Client: The target is a ferredoxin from Streptomycetaceae: MLQVVIDKDVCVACGACVVSGPDVFDQDDNGQAMLIVEPEESLREQILESIDACPVQALSLVEEPAQNAA

The starting design is a 93-residue minibinder: SFLIIRMSEKSDNPIMKNFAKFIEYLAKKKGLPLKVKKDGRFIVYELDPKGAEDAELIREVEEFGRKNGISEKDIKAMKKMMRVFLRLYRRNQ

A model of the two together, with the target as the first chain:
Amino acid sequence: MLQVVIDKDVCVACGACVVSGPDVFDQDDNGQAMLIVEPEESLREQILESIDACPVQALSLVEEPAQNAA
Amino acid sequence: SFLIIRMSEKSDNPIMKNFAKFIEYLAKKKGLPLKVKKDGRFIVYELDPKGAEDAELIREVEEFGRKNGISEKDIKAMKKMMRVFLRLYRRNQ
């Protein structure tokens, strides 16, 4: 399961994430990053591009670890 | 196409405000086309970097920051913002 974390205390409202991942992110009234969809595998490339684009590293991708137990 | 920056009119973040001032400074200093327009609650800056080299434009961030007493932490963030927006501009050429 993919989770995207946005640290609004860190976000500088630059919009790089929206340009890089327009299907995943938008800017709120203060210009800060917000999710517009539930993260899913088909959006991984855009999510990773937006994470890389963030100048202050306000975005991160969190995945549940794989379990090999029966 | 253009290097495009969207700044919310409600933004009070000093890094974004200083970056917008930098874009205006850069356009004037280098004679680069700049359009500034409103799109809803956003101020949109459209800069044409033309043939200017990315390294030269990144160096201008440091010069602007030192002239204006901007902290080294904020200069570092502004430099990354410039690199990111230049990369997106080059990708869309």

Where do they meet?

Consultant: The site on the target includes loop residues C11 to G15 and C54 to Q57, a strand-and-loop stretch from Q27 to Q32, and helical residues A16, V19, S20, E49, D52 and A53. All the structures and outcomes here are computed, and none is measured. Every change is in the binder, and each mutant is compared with the reference, the best design so far.

Client: Take I to G at position 4 with E to K at position 56. Is that mutant a stronger binder?

Consultant: No, it is predicted to bind about as well. Position 4 in the first strand and position 56 in the second helix have no lasting contact with the target, before or after. Elsewhere, binder F85 gains packing on target V19, while binder R91 loses its salt bridge to target E49. The starting design remains the reference.

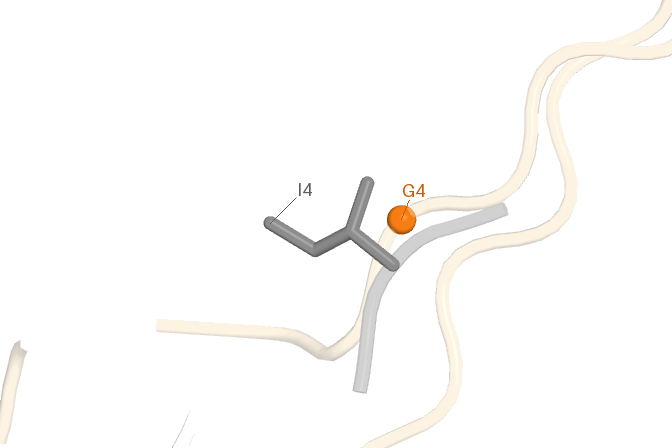
I to G at position 4, with the old side chain gray and the new one orange; target residues, blue in these close-ups, are too distant to appear. Here and below, any dashes link polar atoms that lie close in one sampled model; a bond that most other predictions lack is treated as absent in the text.

Client: Does K to Q at position 80, with R to M at position 87, reduce binding?

Consultant: Yes, the predicted reduction is large. In the reference's third helix, K80 hydrogen-bonds to the backbone of target C54 and packs against C54 and P55, while R87 forms a salt bridge with target D52. The mutant cannot be placed reliably on the target. Removing two positive charges beside an acidic residue is a plausible cause.

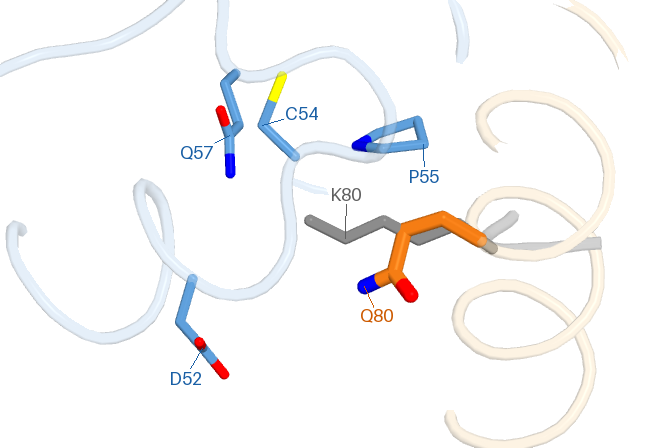
K to Q at position 80, with target D52, C54, P55 and Q57.

Client: What happens with I to L at position 15 and K to W at position 80?

Consultant: Predicted binding deteriorates sharply. I15, in the first helix, normally rests on target V12. Leucine keeps its hydrophobic character, whereas tryptophan replaces a flexible, charged chain with a bulky ring. That makes position 80 the likelier culprit, but the mutant has no dependable bound structure to check.

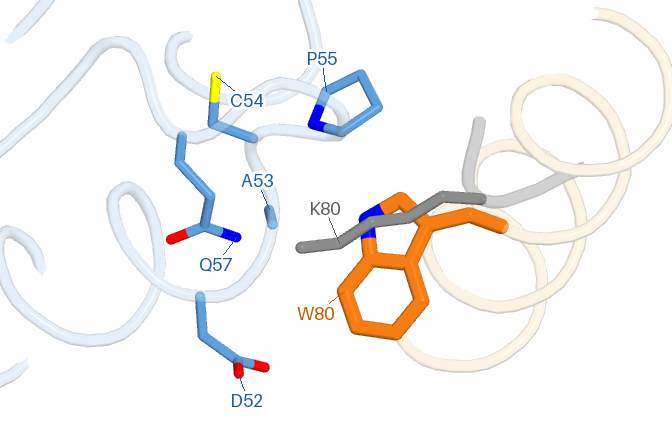
K to W at position 80, with target D52 to P55 and Q57.

Client: Is I to A at position 15, with F to M at position 85, an upgrade or a downgrade?

Consultant: A major downgrade, by prediction. In the reference, I15 covers target V12, and F85 in the third helix lies against target A16. Both replacements offer less hydrophobic surface, which may be why the mutant finds no convincing placement.

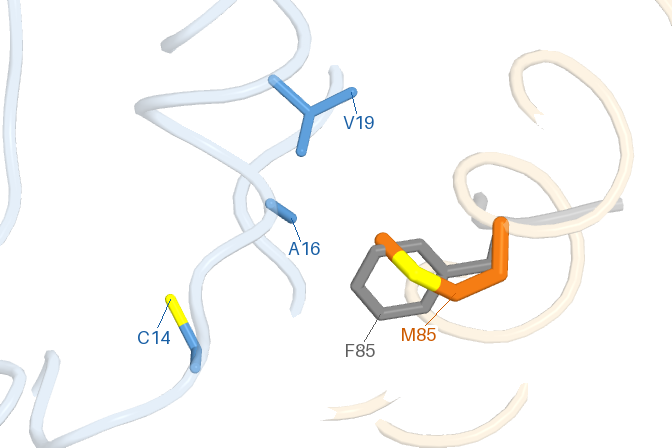
F to M at position 85, with target C14, A16 and V19.

Client: How would F to Y at position 42 and K to E at position 80 affect engagement?

Consultant: They are expected to weaken it greatly, and the bound arrangement becomes uncertain. F42, in the third strand, normally packs against target Q27 and G31, and tyrosine adds a hydroxyl to accommodate there. Glutamate cannot donate lysine's hydrogen bond and may be repelled by target D52.

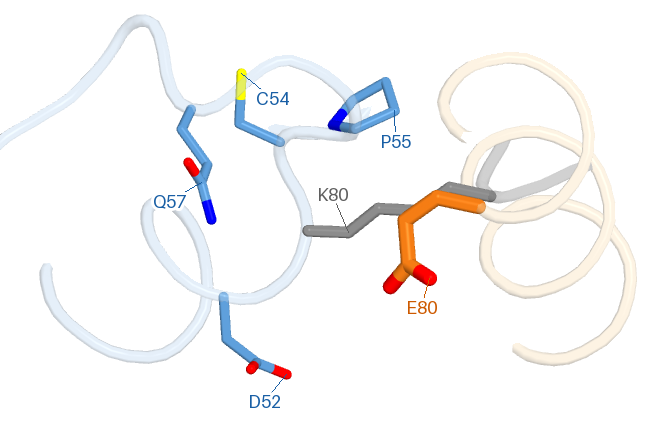
K to E at position 80, with target D52, C54, P55 and Q57.

Client: With S to A at position 11 and L to Y at position 88, does the mutant bind more tightly than the reference?

Consultant: Yes, much more tightly in the prediction. Loop residue S11 only grazes target A13 and N30, and alanine grazes just N30. In the third helix, tyrosine keeps leucine's packing on target V19. Binder R6 gains a backbone hydrogen bond to target Q27, while binder V84 and F85 add packing on target A16 and G15, respectively. The larger ring may help the binder seat better, though neither change is tested alone. This mutant becomes the reference.

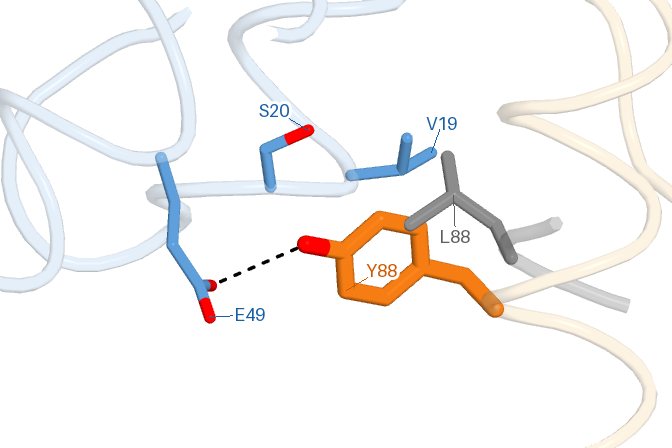
L to Y at position 88, with target V19, S20 and E49.

Client: Do F to I at position 42 and F to W at position 85 make a stronger binder?

Consultant: No, the prediction is for a far weaker one. Isoleucine loses target Q27 and only brushes G31. F85 covers target G15, A16 and V19, but tryptophan meets C14 and V19 instead. Binder M16 gains target V12, yet binder R6 and S8 lose their hydrogen bonds to target Q27 and D29. The altered shapes seem to unsettle the neighboring strand.

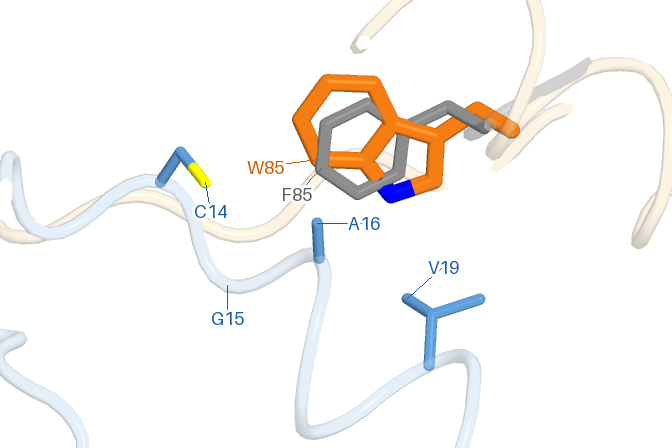
F to W at position 85, with target C14, G15, A16 and V19.

Client: Does K to E at position 10, with F to L at position 85, reduce binding?

Consultant: Yes, it is predicted to fall steeply. Loop residue K10 lightly touches target D29 and N30, and glutamate keeps only the faint N30 contact. Leucine leaves target G15 and A16 and scarcely reaches V19, suggesting it is too small. Binder S8 also loses its bond to target D29, and binder F42 slips off target Q27.

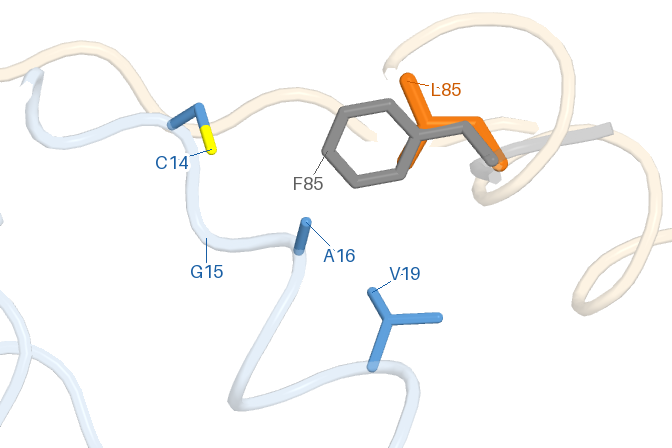
F to L at position 85, with target C14, G15, A16 and V19.

Client: What happens with N to H at position 13 and A to I at position 77?

Consultant: Predicted binding improves. Loop residue N13 rests on target V12, whereas histidine packs against target A13 and Q32 and hydrogen-bonds to the backbone of N30. In the third helix, A77 hardly reaches target P55 and V56, but isoleucine packs against both, apparently filling a hydrophobic gap. Binder A11 also settles onto target N30. Either change could contribute, and both carry forward in the new reference.

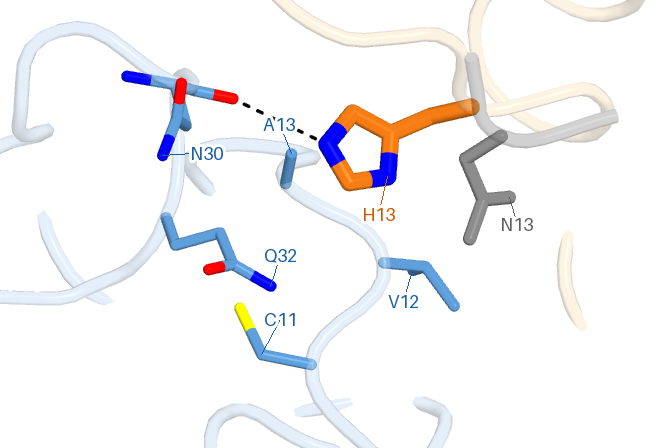
N to H at position 13, with target C11, V12, A13, N30 and Q32.

Client: Is F to G at position 85, with R to A at position 87, an upgrade or a downgrade?

Consultant: A large predicted downgrade. Neither new residue stays in contact with the target, and binder K80 loses its bond to target C54. R87 only skims target D52 in this reference, so I suspect glycine, which gives up the packing on target G15, A16 and V19 and tends to destabilize helices.

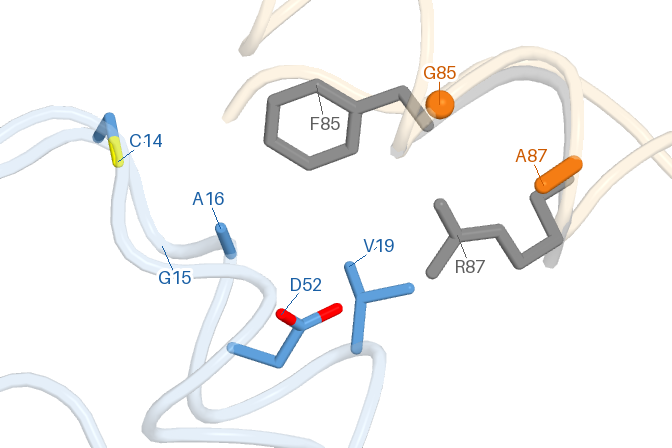
F to G at position 85 and R to A at position 87, with target C14, G15, A16, V19 and D52.

Client: How would R to I at position 6 and V to R at position 84 affect engagement?

Consultant: Modelled engagement weakens severely, leaving no trustworthy bound structure. R6, in the first strand, bonds to target Q27 through its backbone, which isoleucine could in principle also do. V84, in the third helix, nestles against target A16 and A53, where a long, charged arginine probably fits poorly.

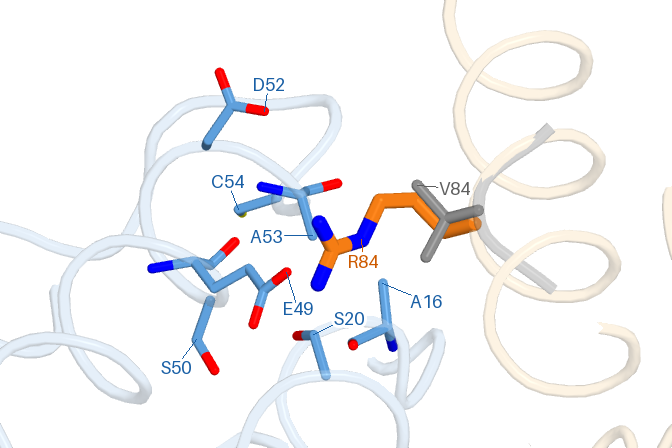
V to R at position 84, overlaid on the reference's pose, with target A16, S20, E49, D52 and A53.

Client: With H to T at position 13 and M to L at position 16, is binding tighter?

Consultant: No, it is predicted to be less tight. Threonine packs on target V12 and bonds to its backbone, abandoning histidine's contacts with A13, N30 and Q32. Leucine, in the first helix, keeps methionine's contacts with target A13 and C14. Binder A11 loses target N30, and binder K80 loses its bond to target C54. Threonine may be too short to link the two target loops.

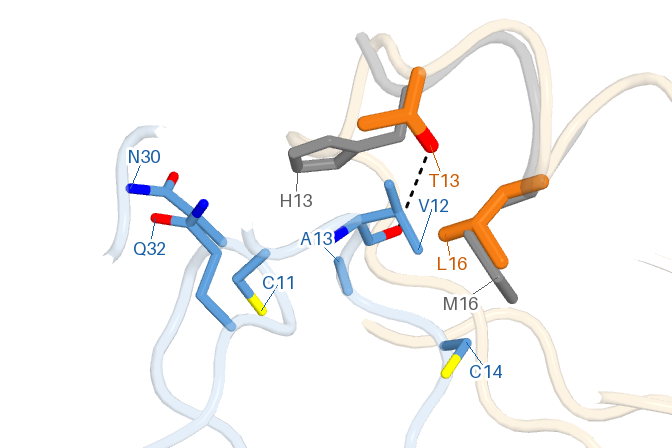
H to T at position 13 and M to L at position 16, with target C11 to C14, N30 and Q32.

Client: Do R to Y at position 6 and M to Y at position 16 make a stronger binder?

Consultant: No, a much weaker one is expected, and its placement is unresolved. Flexible M16 normally lies against target A13 and C14, where a rigid ring may be awkward. The change at position 6, whose backbone holds target Q27, could also be responsible.

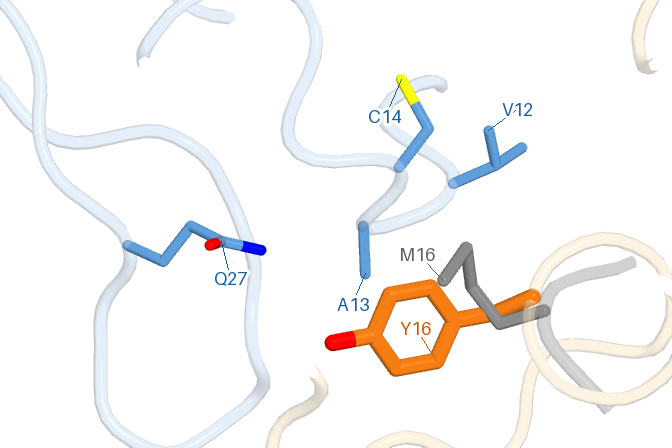
M to Y at position 16, with target V12, A13, C14 and Q27.

Client: Does F to W at position 42, with K to I at position 80, reduce binding?

Consultant: Yes, heavily, according to the prediction. Tryptophan keeps target Q27 and G31 and adds D28, though binder R6 loses its bond to Q27. In this reference, K80 hydrogen-bonds to the backbones of target D52 and C54 and packs on A53 and P55. Isoleucine keeps only P55, and the extra aromatic contact apparently cannot compensate.

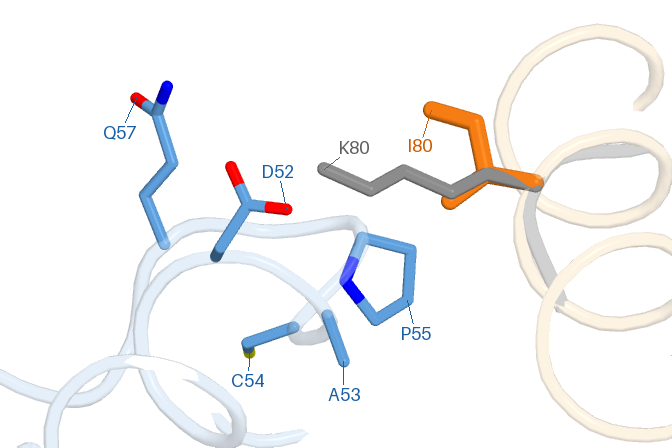
K to I at position 80, with target D52 to P55 and Q57.

Client: What happens with M to W at position 16 and Y to N at position 88?

Consultant: Computed binding deteriorates badly. Tryptophan keeps target A13 and C14 and adds hydrogen bonds to the V12 and A13 backbones. However, binder H13 shifts from target A13 and N30 toward C11 and V12, and binder A11 leaves N30. Y88 in this reference packs on target V19 and S20 and hydrogen-bonds to E49, while the shorter asparagine retains only V19. Both the displaced loop and the lost reach may matter.

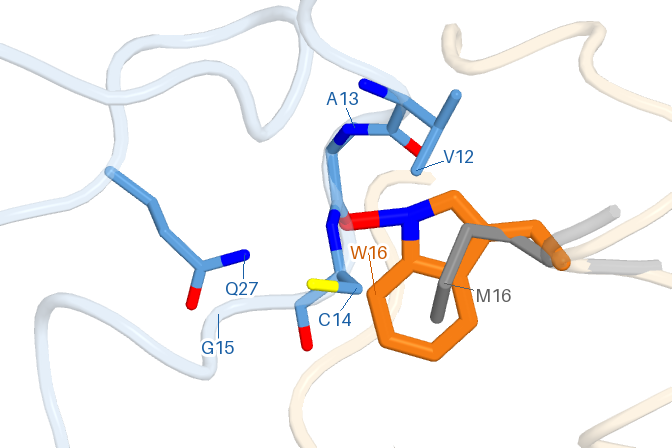
M to W at position 16, with target V12 to G15 and Q27.

Client: Is R to S at position 6, with K to T at position 80, an upgrade or a downgrade?

Consultant: A steep downgrade is predicted. Serine preserves the backbone bond to target Q27, but threonine keeps only the packing on target P55. That points toward position 80, where lysine's length and charged tip seem needed to reach the target backbone.

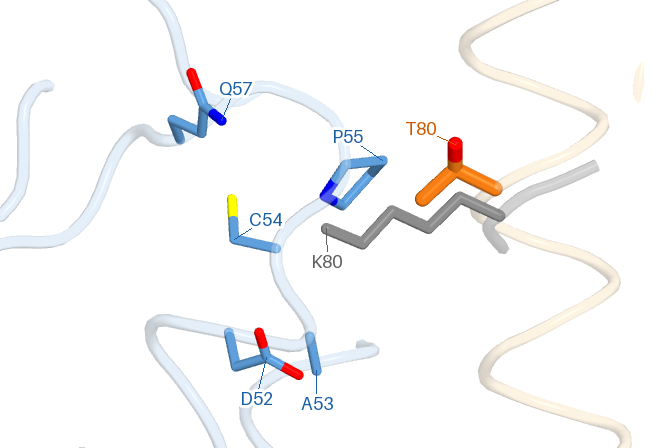
K to T at position 80, with target D52 to P55 and Q57.

Client: How would M to Y at position 16 and Y to V at position 88 affect engagement?

Consultant: They greatly weaken predicted engagement. Tyrosine still packs on target A13 and C14, but binder H13 moves from target A13 and N30 to V12, and binder A11 leaves N30, so an aromatic at 16 may crowd that loop. Valine holds target V19 while losing S20 and E49. New salt bridges from binder R6 and R41 to target D26 and D29 do not make up the difference.

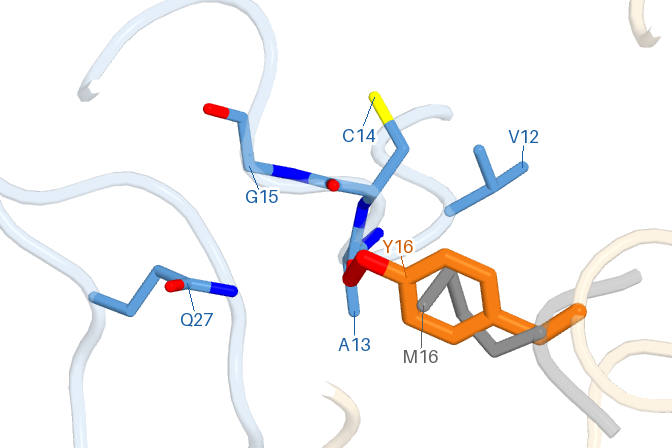
M to Y at position 16, with target V12 to G15 and Q27.

Client: With F to M at position 42 and F to Y at position 85, is binding tighter?

Consultant: No, less tight in the prediction. Methionine keeps target Q27 but loses G31. Tyrosine keeps target V19 and hydrogen-bonds to the C14 backbone, but gives up G15 and A16. The added hydroxyl may stop the ring from lying as closely as phenylalanine does.

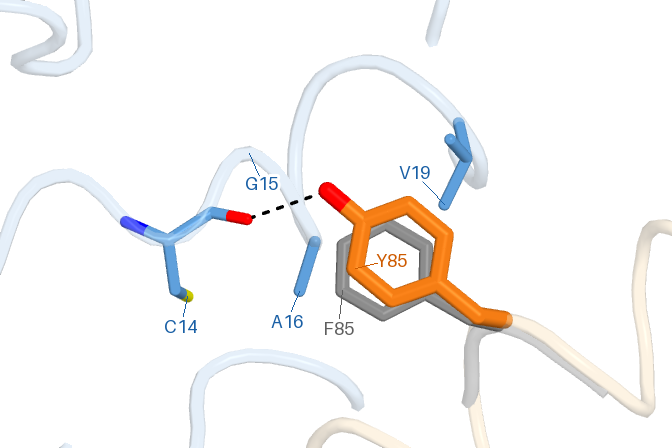
F to Y at position 85, with target C14, G15, A16 and V19.

Client: Which design comes out best overall?

Consultant: The one with S to A at position 11, N to H at position 13, A to I at position 77 and L to Y at position 88. It is predicted to bind far better than the starting design, with a confidently modelled interface.

Its sequence is: SFLIIRMSEKADHPIMKNFAKFIEYLAKKKGLPLKVKKDGRFIVYELDPKGAEDAELIREVEEFGRKNGISEKDIKIMKKMMRVFLRYYRRNQ

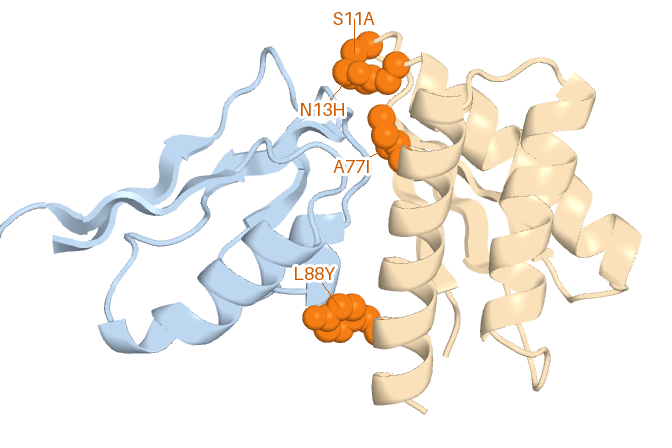
The whole final complex, with the target pale blue, the binder pale orange and the side chains that differ from the start as orange spheres.

Client: So what does this target want from a binder?

Consultant: The predictions favor a third helix that combines close hydrophobic packing with long, polar-tipped side chains. Binder I77 and M81 cover target P55, small V84 fits against target A16 and A53, and F85 lies across target G15, A16 and V19. Binder K80 reaches the target backbone at D52 and C54, while Y88 and R91 engage target E49.

Across the rest of the site, they favor binder H13 linking target A13 with N30 and Q32, small A11 beside target N30, hydrophobic I15 on target V12, flexible M16 on target A13 and C14, and F42 on target Q27 and G31. Binder R6 and S8 add hydrogen bonds to target Q27 and D29.

They argue against replacing K80, F85 or F42, shortening residue 13 or 88, or putting an aromatic at 16 or arginine at 84. Because every mutant pairs two changes, these preferences are inferences, best supported at 80 and 85, where many different replacements all accompany weaker predicted binding.